The target was an outer membrane lipoprotein with a BamD-like domain, from a Gemmatimonadaceae bacterium.

Target sequence, possibly one domain of the protein: MTRRSVVVGLSILIAGSLAGCAKPPAAEPPGPATATTFANALTAAEARAEAGDYVGADRILADFALKEKGTPEGQEVAFWRAMYMVDPNNKGASMAEAVRALDIYLATPGVKWSRAHAQVLRRTALSVQALRTQQPIRLAAGRDTVFVTREEEIAALRDQLAKANAELERIKKRLADPGR

Starting binder, a nanobody: QVQLQESGGGLVQAGGSLRLSCAASGHIDIIYVMGWFRQAPGKEREFVGAIKVVTGRTSYADSVKDRFTISRDNAKNTVYLEMNNLKPEDTAVYYCAASLLAFSLRLTPSDVDYWGQGTQVTVSS

Backbone model:
Amino acid sequence: MTRRSVVVGLSILIAGSLAGCAKPPAAEPPGPATATTFANALTAAEARAEAGDYVGADRILADFALKEKGTPEGQEVAFWRAMYMVDPNNKGASMAEAVRALDIYLATPGVKWSRAHAQVLRRTALSVQALRTQQPIRLAAGRDTVFVTREEEIAALRDQLAKANAELERIKKRLADPGR
Amino acid sequence: QVQLQESGGGLVQAGGSLRLSCAASGHIDIIYVMGWFRQAPGKEREFVGAIKVVTGRTSYADSVKDRFTISRDNAKNTVYLEMNNLKPEDTAVYYCAASLLAFSLRLTPSDVDYWGQGTQVTVSS
């Protein structure tokens, strides 16, 4: 049983904890399309993601977080959004965004049902990022070096190379000057 | 919970340049994409371009590609639109936009969660 399953079950039980005498079986909302509970949001987002619609999955989770601002369930959404940020099937995935989202989740005050999973996922995202850049040195030293992708590093190096070449050409011109 | 304030609009001659700014404040941690839309008189609001807040990756409408550049100053939480080689058809009210969506860089108006008040750009022929 995963934390996601326990969290979903706990959320449903909490929302339906009045199922006894105070809650008849028919007190639950109509079909899933009208429900705004955490379990329904996670299930709907997963269905979208399995169909390849990660934008729709993310919209569902973002909307739930706004509606349930300040609740434990609303805060947990950041972890689940980060799951899609690391998904290799997601063309919009970003390890850098996942790390940022997980840092925000871990720093937010309050109960964190997925704290251990978030810590593992964060380290995994950092490891994948380091492997893609082939610069594991910063990952082995810790946690603060994953601000650049390979593409960003290449762009920075190209800029540095252009500046160095321009300076070299100025030096070449000075040395070729007959006046010395 | 997020406020966007544009500046930098004005009148410019065709072929000229202009830089718009959009400063974000409030609960900006939830924002993944910022960008620009524009609305000419009698037309619908159209996408101009956007930038991913964390990665800096950009996307542009075909009509402005290679003429407009979006950049971001992370320290000031400010996004810029540098417009070069302006044409009369670029005349519009320009709106800053912010989105909670993490996985879409080409935005529709319905993808936008927060709008600025707009700034007028007028390109004279």
């Amino acid at each position: 049983m995963t934390r996601r399953s326990v969290v979903v079950g706990l959320s449903i039980l909490i929302a339906g904890s009045l199922a006894g005498c105070a809650k008849p079986p028919a007190a639950e909302p109509p079909g899933p399309a009208t429900a705004t509970t955490f379990a329904n949001a996670l299930t709907a987002a997963e269905a979208r993601a399995e169909a390849g619609d990660y934008v729709g999955a993310d919209r569902i989770l973002a909307d739930f977080a706004l509606k349930e601002k300040g609740t434990p369930e609303g805060q947990e959404v950041a972890f689940w959004r980060a799951m899609y940020m690391v998904d290799p099937n997601n063309k919009g995935a970003s390890m850098a965004e996942a790390v940022r989202a997980l840092d925000i989740y871990l720093a937010t005050p309050g109960v964190k049902w997925s704290r251990a999973h978030a810590q593992v996922l964060r380290r995994t995202a950092l490891s994948v990022q380091a492997l893609r850049t082939q610069q594991p040195i910063r990952l082995a030293a810790g946690r603060d070096t994953v601000f650049v992708t390979r593409e960003e590093e290449i762009a920075a190096l190209r800029d540095q190379l252009a500046k160095a070449n321009a300076e070299l050409e100025r030096i070449k011109k000075r040395l070729a000057d007959p006046g010395r | 919970q997020v406020q966007l304030q544009e500046s930098g609009g004005g009148l410019v001659q065709a072929g000229g340049s202009l830089r718009l700014s959009c400063a974000a404040s409030g609960h900006i941690d939830i924002i993944y994409v910022m960008g620009w839309f524009r609305q000419a008189p009698g037309k619908e609001r159209e996408f101009v371009g956007a930038i991913k807040v964390v990665t800096g990756r950009t996307s542009y409408a075909d009509s402005v590609k290679d003429r407009f550049t979006i950049s971001r100053d992370n320290a000031k939480n400010t996004v810029y639109l540098e417009m070069n080689n302006l044409k009369p058809e670029d005349t519009a009210v320009y709106y800053c936009a912010a989105s909670l969506l993490a996985f879409s860089l080409r935005l529709t108006p319905s993808d936008v969660d927060y709008w600025g008040q707009g700034t007028q750009v007028t390109v004279s022929s």

Numbering was sequential along each chain, with no antibody scheme. The site was mostly helical, spanning target residues Y54 to I104 and mixing hydrophobic side chains (L66, Y84, M85) with charged ones (D58, R59, R81, E97, R100). All three binder CDRs reached it.

Every structure and outcome here was computed, and none was measured at the bench. Each variant was built from and compared with the incumbent, the best design up to that point.

## Variant 1: D29F and S104R

D29F in CDR1 with S104R in CDR3 was predicted to bind far worse. Binder D29 had formed a backbone hydrogen bond with target R100, while S104 only grazed target V55. Both replacements added bulk and moved the net charge toward positive, but the variant could not be placed reliably, leaving the cause open.

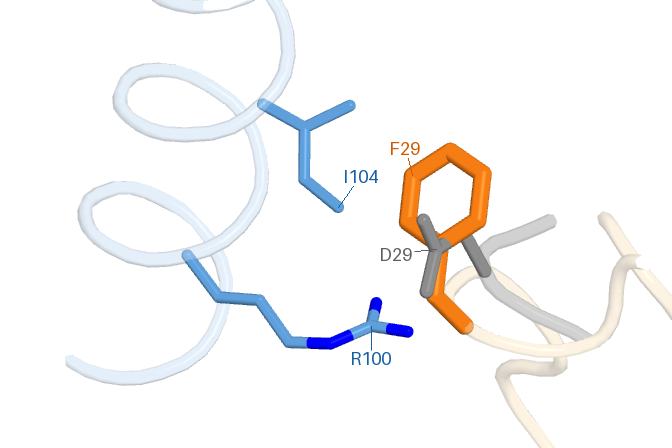
D29F overlaid on the earlier pose near target R100 and I104, with the old side chain gray, the new one orange and target residues blue. Only one of the repeated predictions is pictured each time, with dashes for its possible hydrogen bonds; only those that persist from model to model count as bonds in the text.

## Variant 2: I31F and F103W

The calculation strongly disfavored I31F with F103W. Binder I31 had only brushed target R100, but F103 in CDR3 had nestled among target Y54, D58, Y84, M85 and G92. No dependable pose emerged. Tryptophan may have been too large for that pocket, although I31F could also have been responsible.

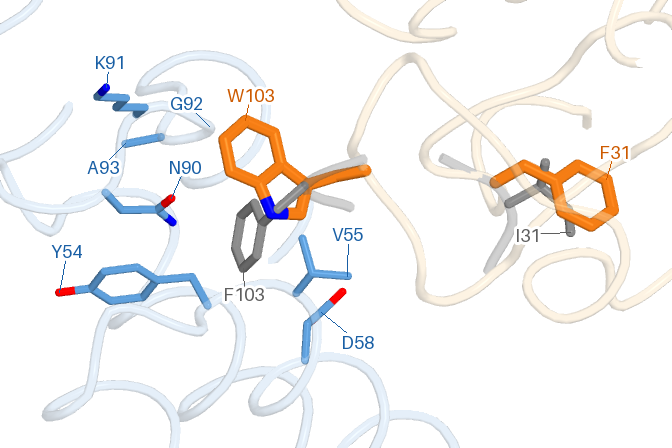
F103W and I31F overlaid on the earlier pose, with target Y54, V55, D58 and G92.

## Variant 3: D29M and F103L

D29M with F103L was predicted to weaken binding greatly, and the binder's position became uncertain. Leucine kept position 103 hydrophobic but lacked the flat ring that had lain against target Y54 and Y84. Methionine removed a negative charge near target R100. Either loss could have mattered.

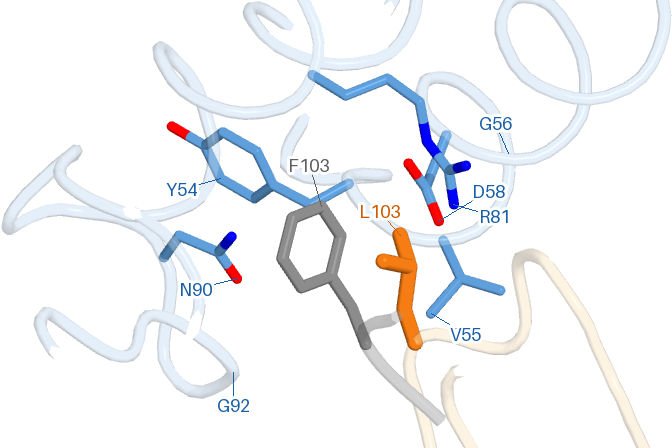
F103L overlaid on the earlier pose, near target Y54, D58 and G92.

## Variant 4: V54Y and F103Y

Pairing V54Y in CDR2 with F103Y was predicted to be very harmful. Binder V54 had rested against target A96, E97 and R100, where a tyrosine might not fit. F103Y added only a hydroxyl, but burying one without a partner is costly. Without a trustworthy pose, neither explanation could be checked.

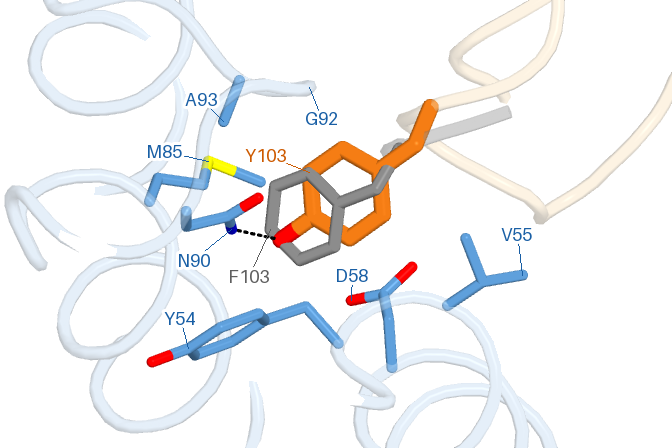
F103Y with target Y54, D58, M85 and G92.

## Variant 5: I31E and S104D

I31E and S104D together were expected to bind much worse, and gave no settled complex. The original residues had made only glancing contact with target R100 and V55, so lost contacts explained little. The new carboxylates may have been repelled by target E97 and D58.

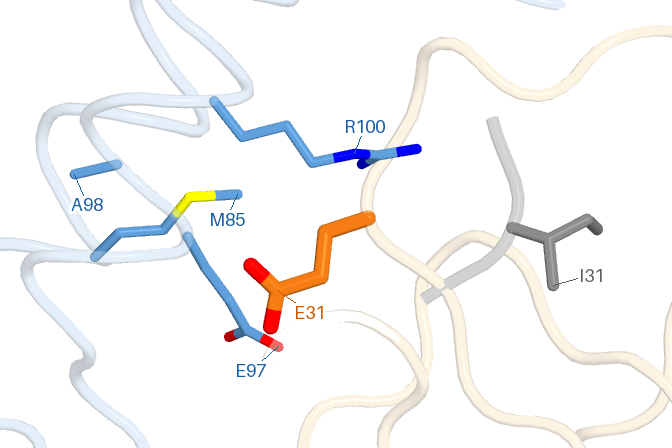
I31E overlaid on the earlier pose, near target M85, E97 and R100.

## Variant 6: Y32H and V54L

Y32H with V54L was heavily disfavored by the calculation, which found no convincing arrangement. Binder Y32 in CDR1 had packed against target R81 and M85, and histidine offered a smaller, more polar ring. Leucine lengthened position 54, possibly crowding the target helix around A96.

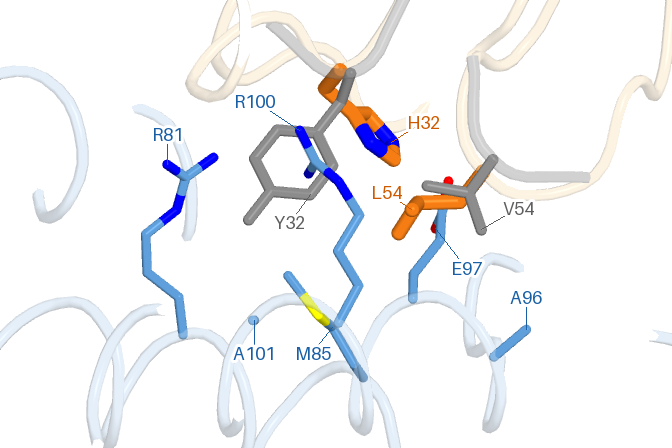
Y32H and V54L overlaid on the earlier pose, with target R81, M85, A96, E97 and R100.

## Variant 7: D29S and Y32W

A large loss of binding was predicted for D29S with Y32W. Serine could in principle keep the backbone hydrogen bond to target R100, but lacked aspartate's charge. Tryptophan stayed aromatic while presenting a wider ring to target R81 and M85. The pose was too uncertain to show what survived.

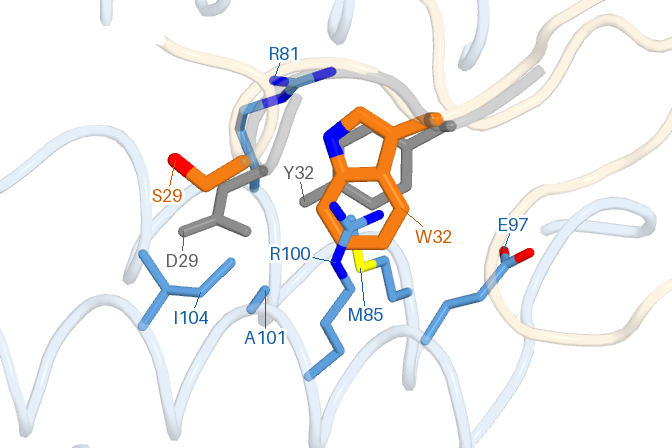
Y32W and D29S with target R81, M85, R100 and I104.

## Variant 8: Y32I and L101F

The replacements Y32I and L101F were predicted to be very harmful, and no reliable binding mode remained. Branched isoleucine probably could not cover target R81 and M85 as tyrosine had. In CDR3, L101 had leaned on target R59, and the effect of a ring there could not be separated out.

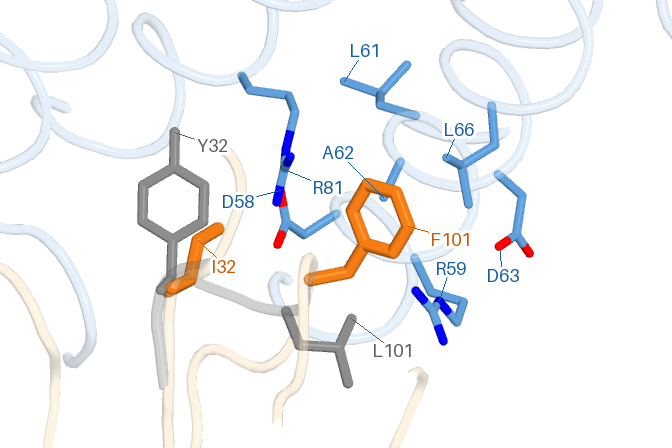
Y32I and L101F overlaid on the earlier pose, near target R59, A62, D63 and R81.

## Variant 9: I30L and Y32D

I30L in CDR1 with Y32D was predicted to bind far worse, without a credible pose. Binder I30 had scarcely reached target L66, and leucine was a conservative substitute. Y32D seemed the likelier cause, since it exchanged the ring against target R81 and M85 for a short, charged side chain.

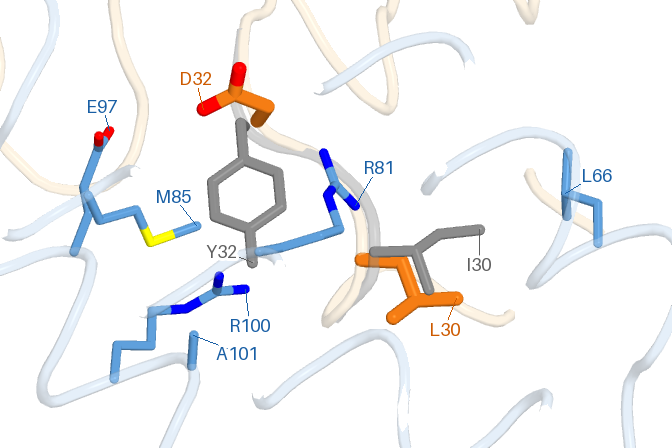
Y32D and I30L overlaid on the earlier pose, with target L66, R81 and M85.

## Variant 10: I30L and D113E

I30L with D113E in CDR3 was predicted to strengthen binding. Binder L30 lightly touched target A65 and R81 instead of L66. Binder D113 had formed a salt bridge with target R59, whereas the longer E113 packed on target L66. Binder D111 took over the bridge, and Y32 gained contact with target E97.

The benefit may have come from adding packing while keeping R59 paired, though neither replacement was tested alone. The presence of I30L here also pointed toward Y32D as the problem in variant 9. This design became the incumbent, carrying both replacements forward.

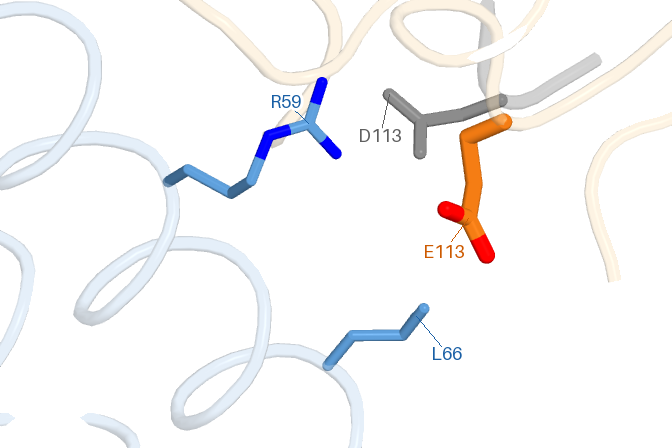
D113E with target R59 and L66.

## Variant 11: L100F and L101I

The calculation strongly disfavored L100F with L101I, both in CDR3. Binder F100 kept leucine's contact with target L66 and backbone hydrogen bond to R81, and added A62. Binder I101 packed on target V55 instead of R59. Elsewhere, binder I28 gained a backbone hydrogen bond to target R100, while E113 lost L66. Leaving R59 and displacing E113 may have hurt, but these mixed changes did not explain so large a drop.

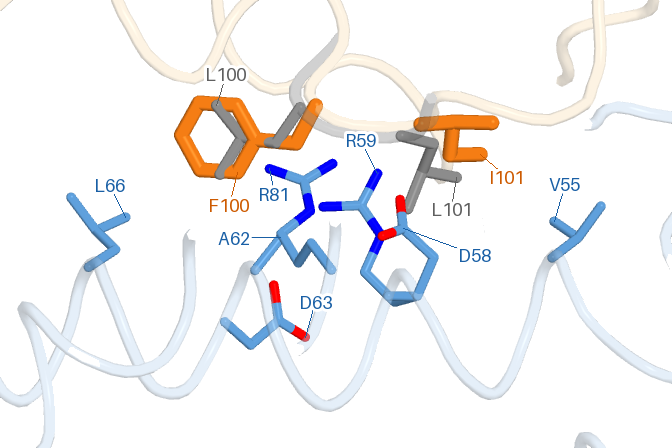
L100F and L101I with target V55, R59, A62, L66 and R81.

## Variant 12: H27D and Y32E

H27D with Y32E, both in CDR1, was predicted to weaken binding sharply. Position 27 still only skimmed target K69. Binder E32 kept contact with target R81 and formed a salt bridge to it, but lost tyrosine's packing on M85 and E97.

Binder K52, T55 and R57 gained contacts with target E97, including a salt bridge from R57. However, binder D29 lost its hydrogen bond to target R100 and its packing on target I104, and binder V54 left A96. The new charge pairs apparently could not compensate for the ring and the surrounding fit.

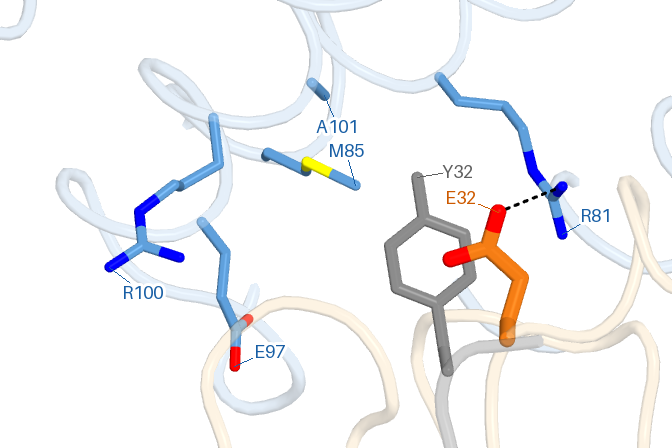
Y32E with target R81, M85 and E97.

## Variant 13: L101Y and S104T

L101Y with S104T was predicted to be helpful. Where leucine had packed only on target R59, binder Y101 lay across R59, A62 and D63 and hydrogen-bonded to D63. Binder T104 lightly touched target V55 and now R59, and F103 gained packing on V55.

Tyrosine plausibly suited this patch because its ring could cover the arginine while its hydroxyl reached the aspartate, which the phenylalanine and isoleucine tried earlier could not do. Its contribution was not isolated from threonine's. Both replacements were kept in the new incumbent.

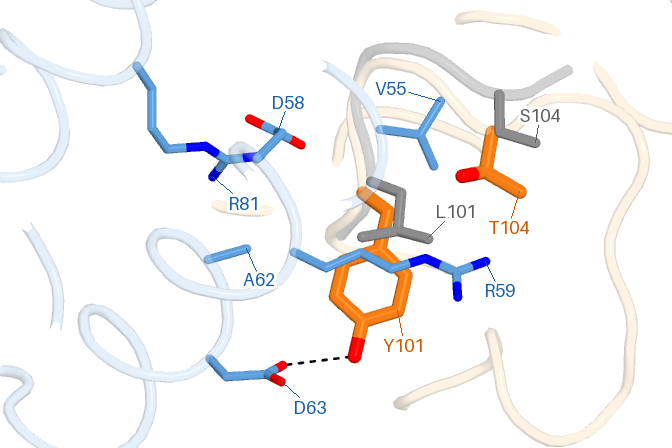
L101Y and S104T with target V55, R59, A62 and D63.

## Variant 14: V54D and S110G

Much weaker binding was predicted for V54D with S110G, and the complex was poorly defined. Aspartate put a negative charge where binder V54 had packed against target A96, E97 and R100, risking repulsion from E97. Binder S110 had no consistent target contact, though glycine might have loosened CDR3.

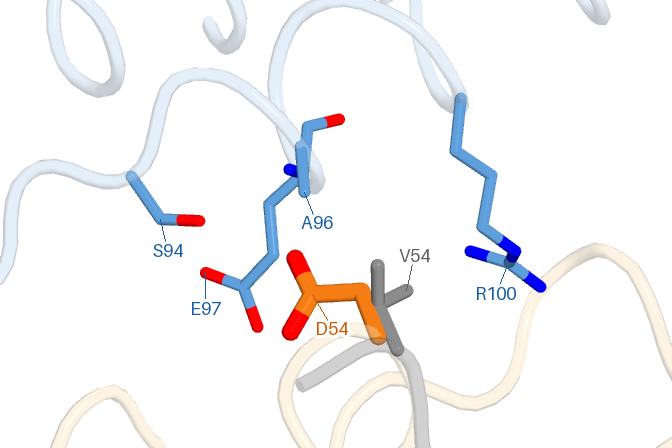
V54D overlaid on the earlier pose, near target S94, A96, E97 and R100.

## Variant 15: D29G and V54D

D29G with V54D was predicted to bind far worse, again with no reliable placement. Glycine removed the side chain at a position that had packed on target I104 and hydrogen-bonded through the backbone to target R100. The recurrence of V54D cast suspicion on it, but every variant altering D29 had also been disfavored.

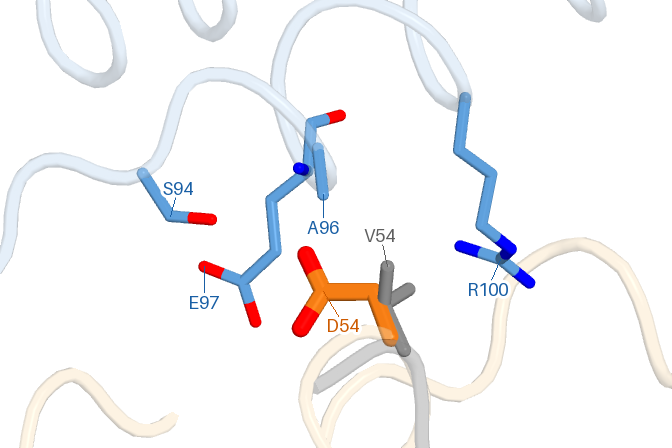
V54D overlaid on the earlier pose, beside target A96, E97 and R100.

## What the target favored

The best design was variant 13, carrying I30L, L101Y, S104T and D113E. It had a confidently modelled interface and was predicted to bind far better than the start.

Final sequence: QVQLQESGGGLVQAGGSLRLSCAASGHIDLIYVMGWFRQAPGKEREFVGAIKVVTGRTSYADSVKDRFTISRDNAKNTVYLEMNNLKPEDTAVYYCAASLYAFTLRLTPSDVEYWGQGTQVTVSS

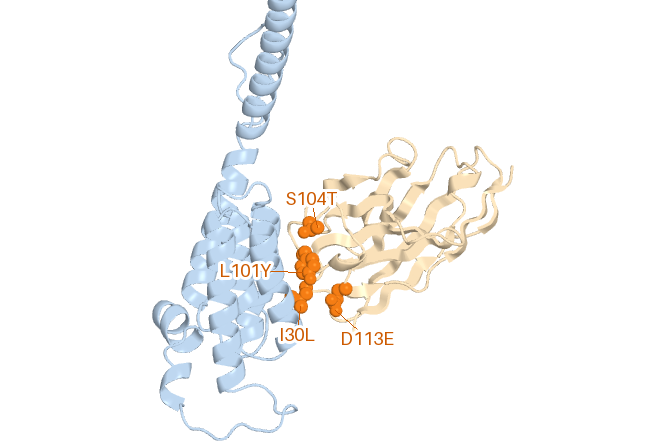
The whole final complex, with the target pale blue, the binder pale orange and the changed side chains as orange spheres.

The predictions favored three aromatic binder residues: F103 in the pocket around target Y54, Y84 and M85, Y32 across target R81, M85 and E97, and Y101 over target R59 with its hydroxyl reaching D63. Compact, hydrophobic V54 suited the surface near target A96, while binder L30, L100 and E113 gathered around target L66.

Salt bridges joined binder K52 to target E97 and binder D111 to target R59. Backbone hydrogen bonds tied binder I28, D29 and I31 to target R100, binder L100 to target R81, and binder A102 to target D58.

The calculations argued against replacing binder D29, Y32, V54 or F103, even with similar residues, and against charge at binder 31 or 104 or aromatic bulk at 31 or 100. Because replacements always came in pairs, these cautions remained inferences. The favored variants left that core intact and extended the packing around target R59, D63 and L66.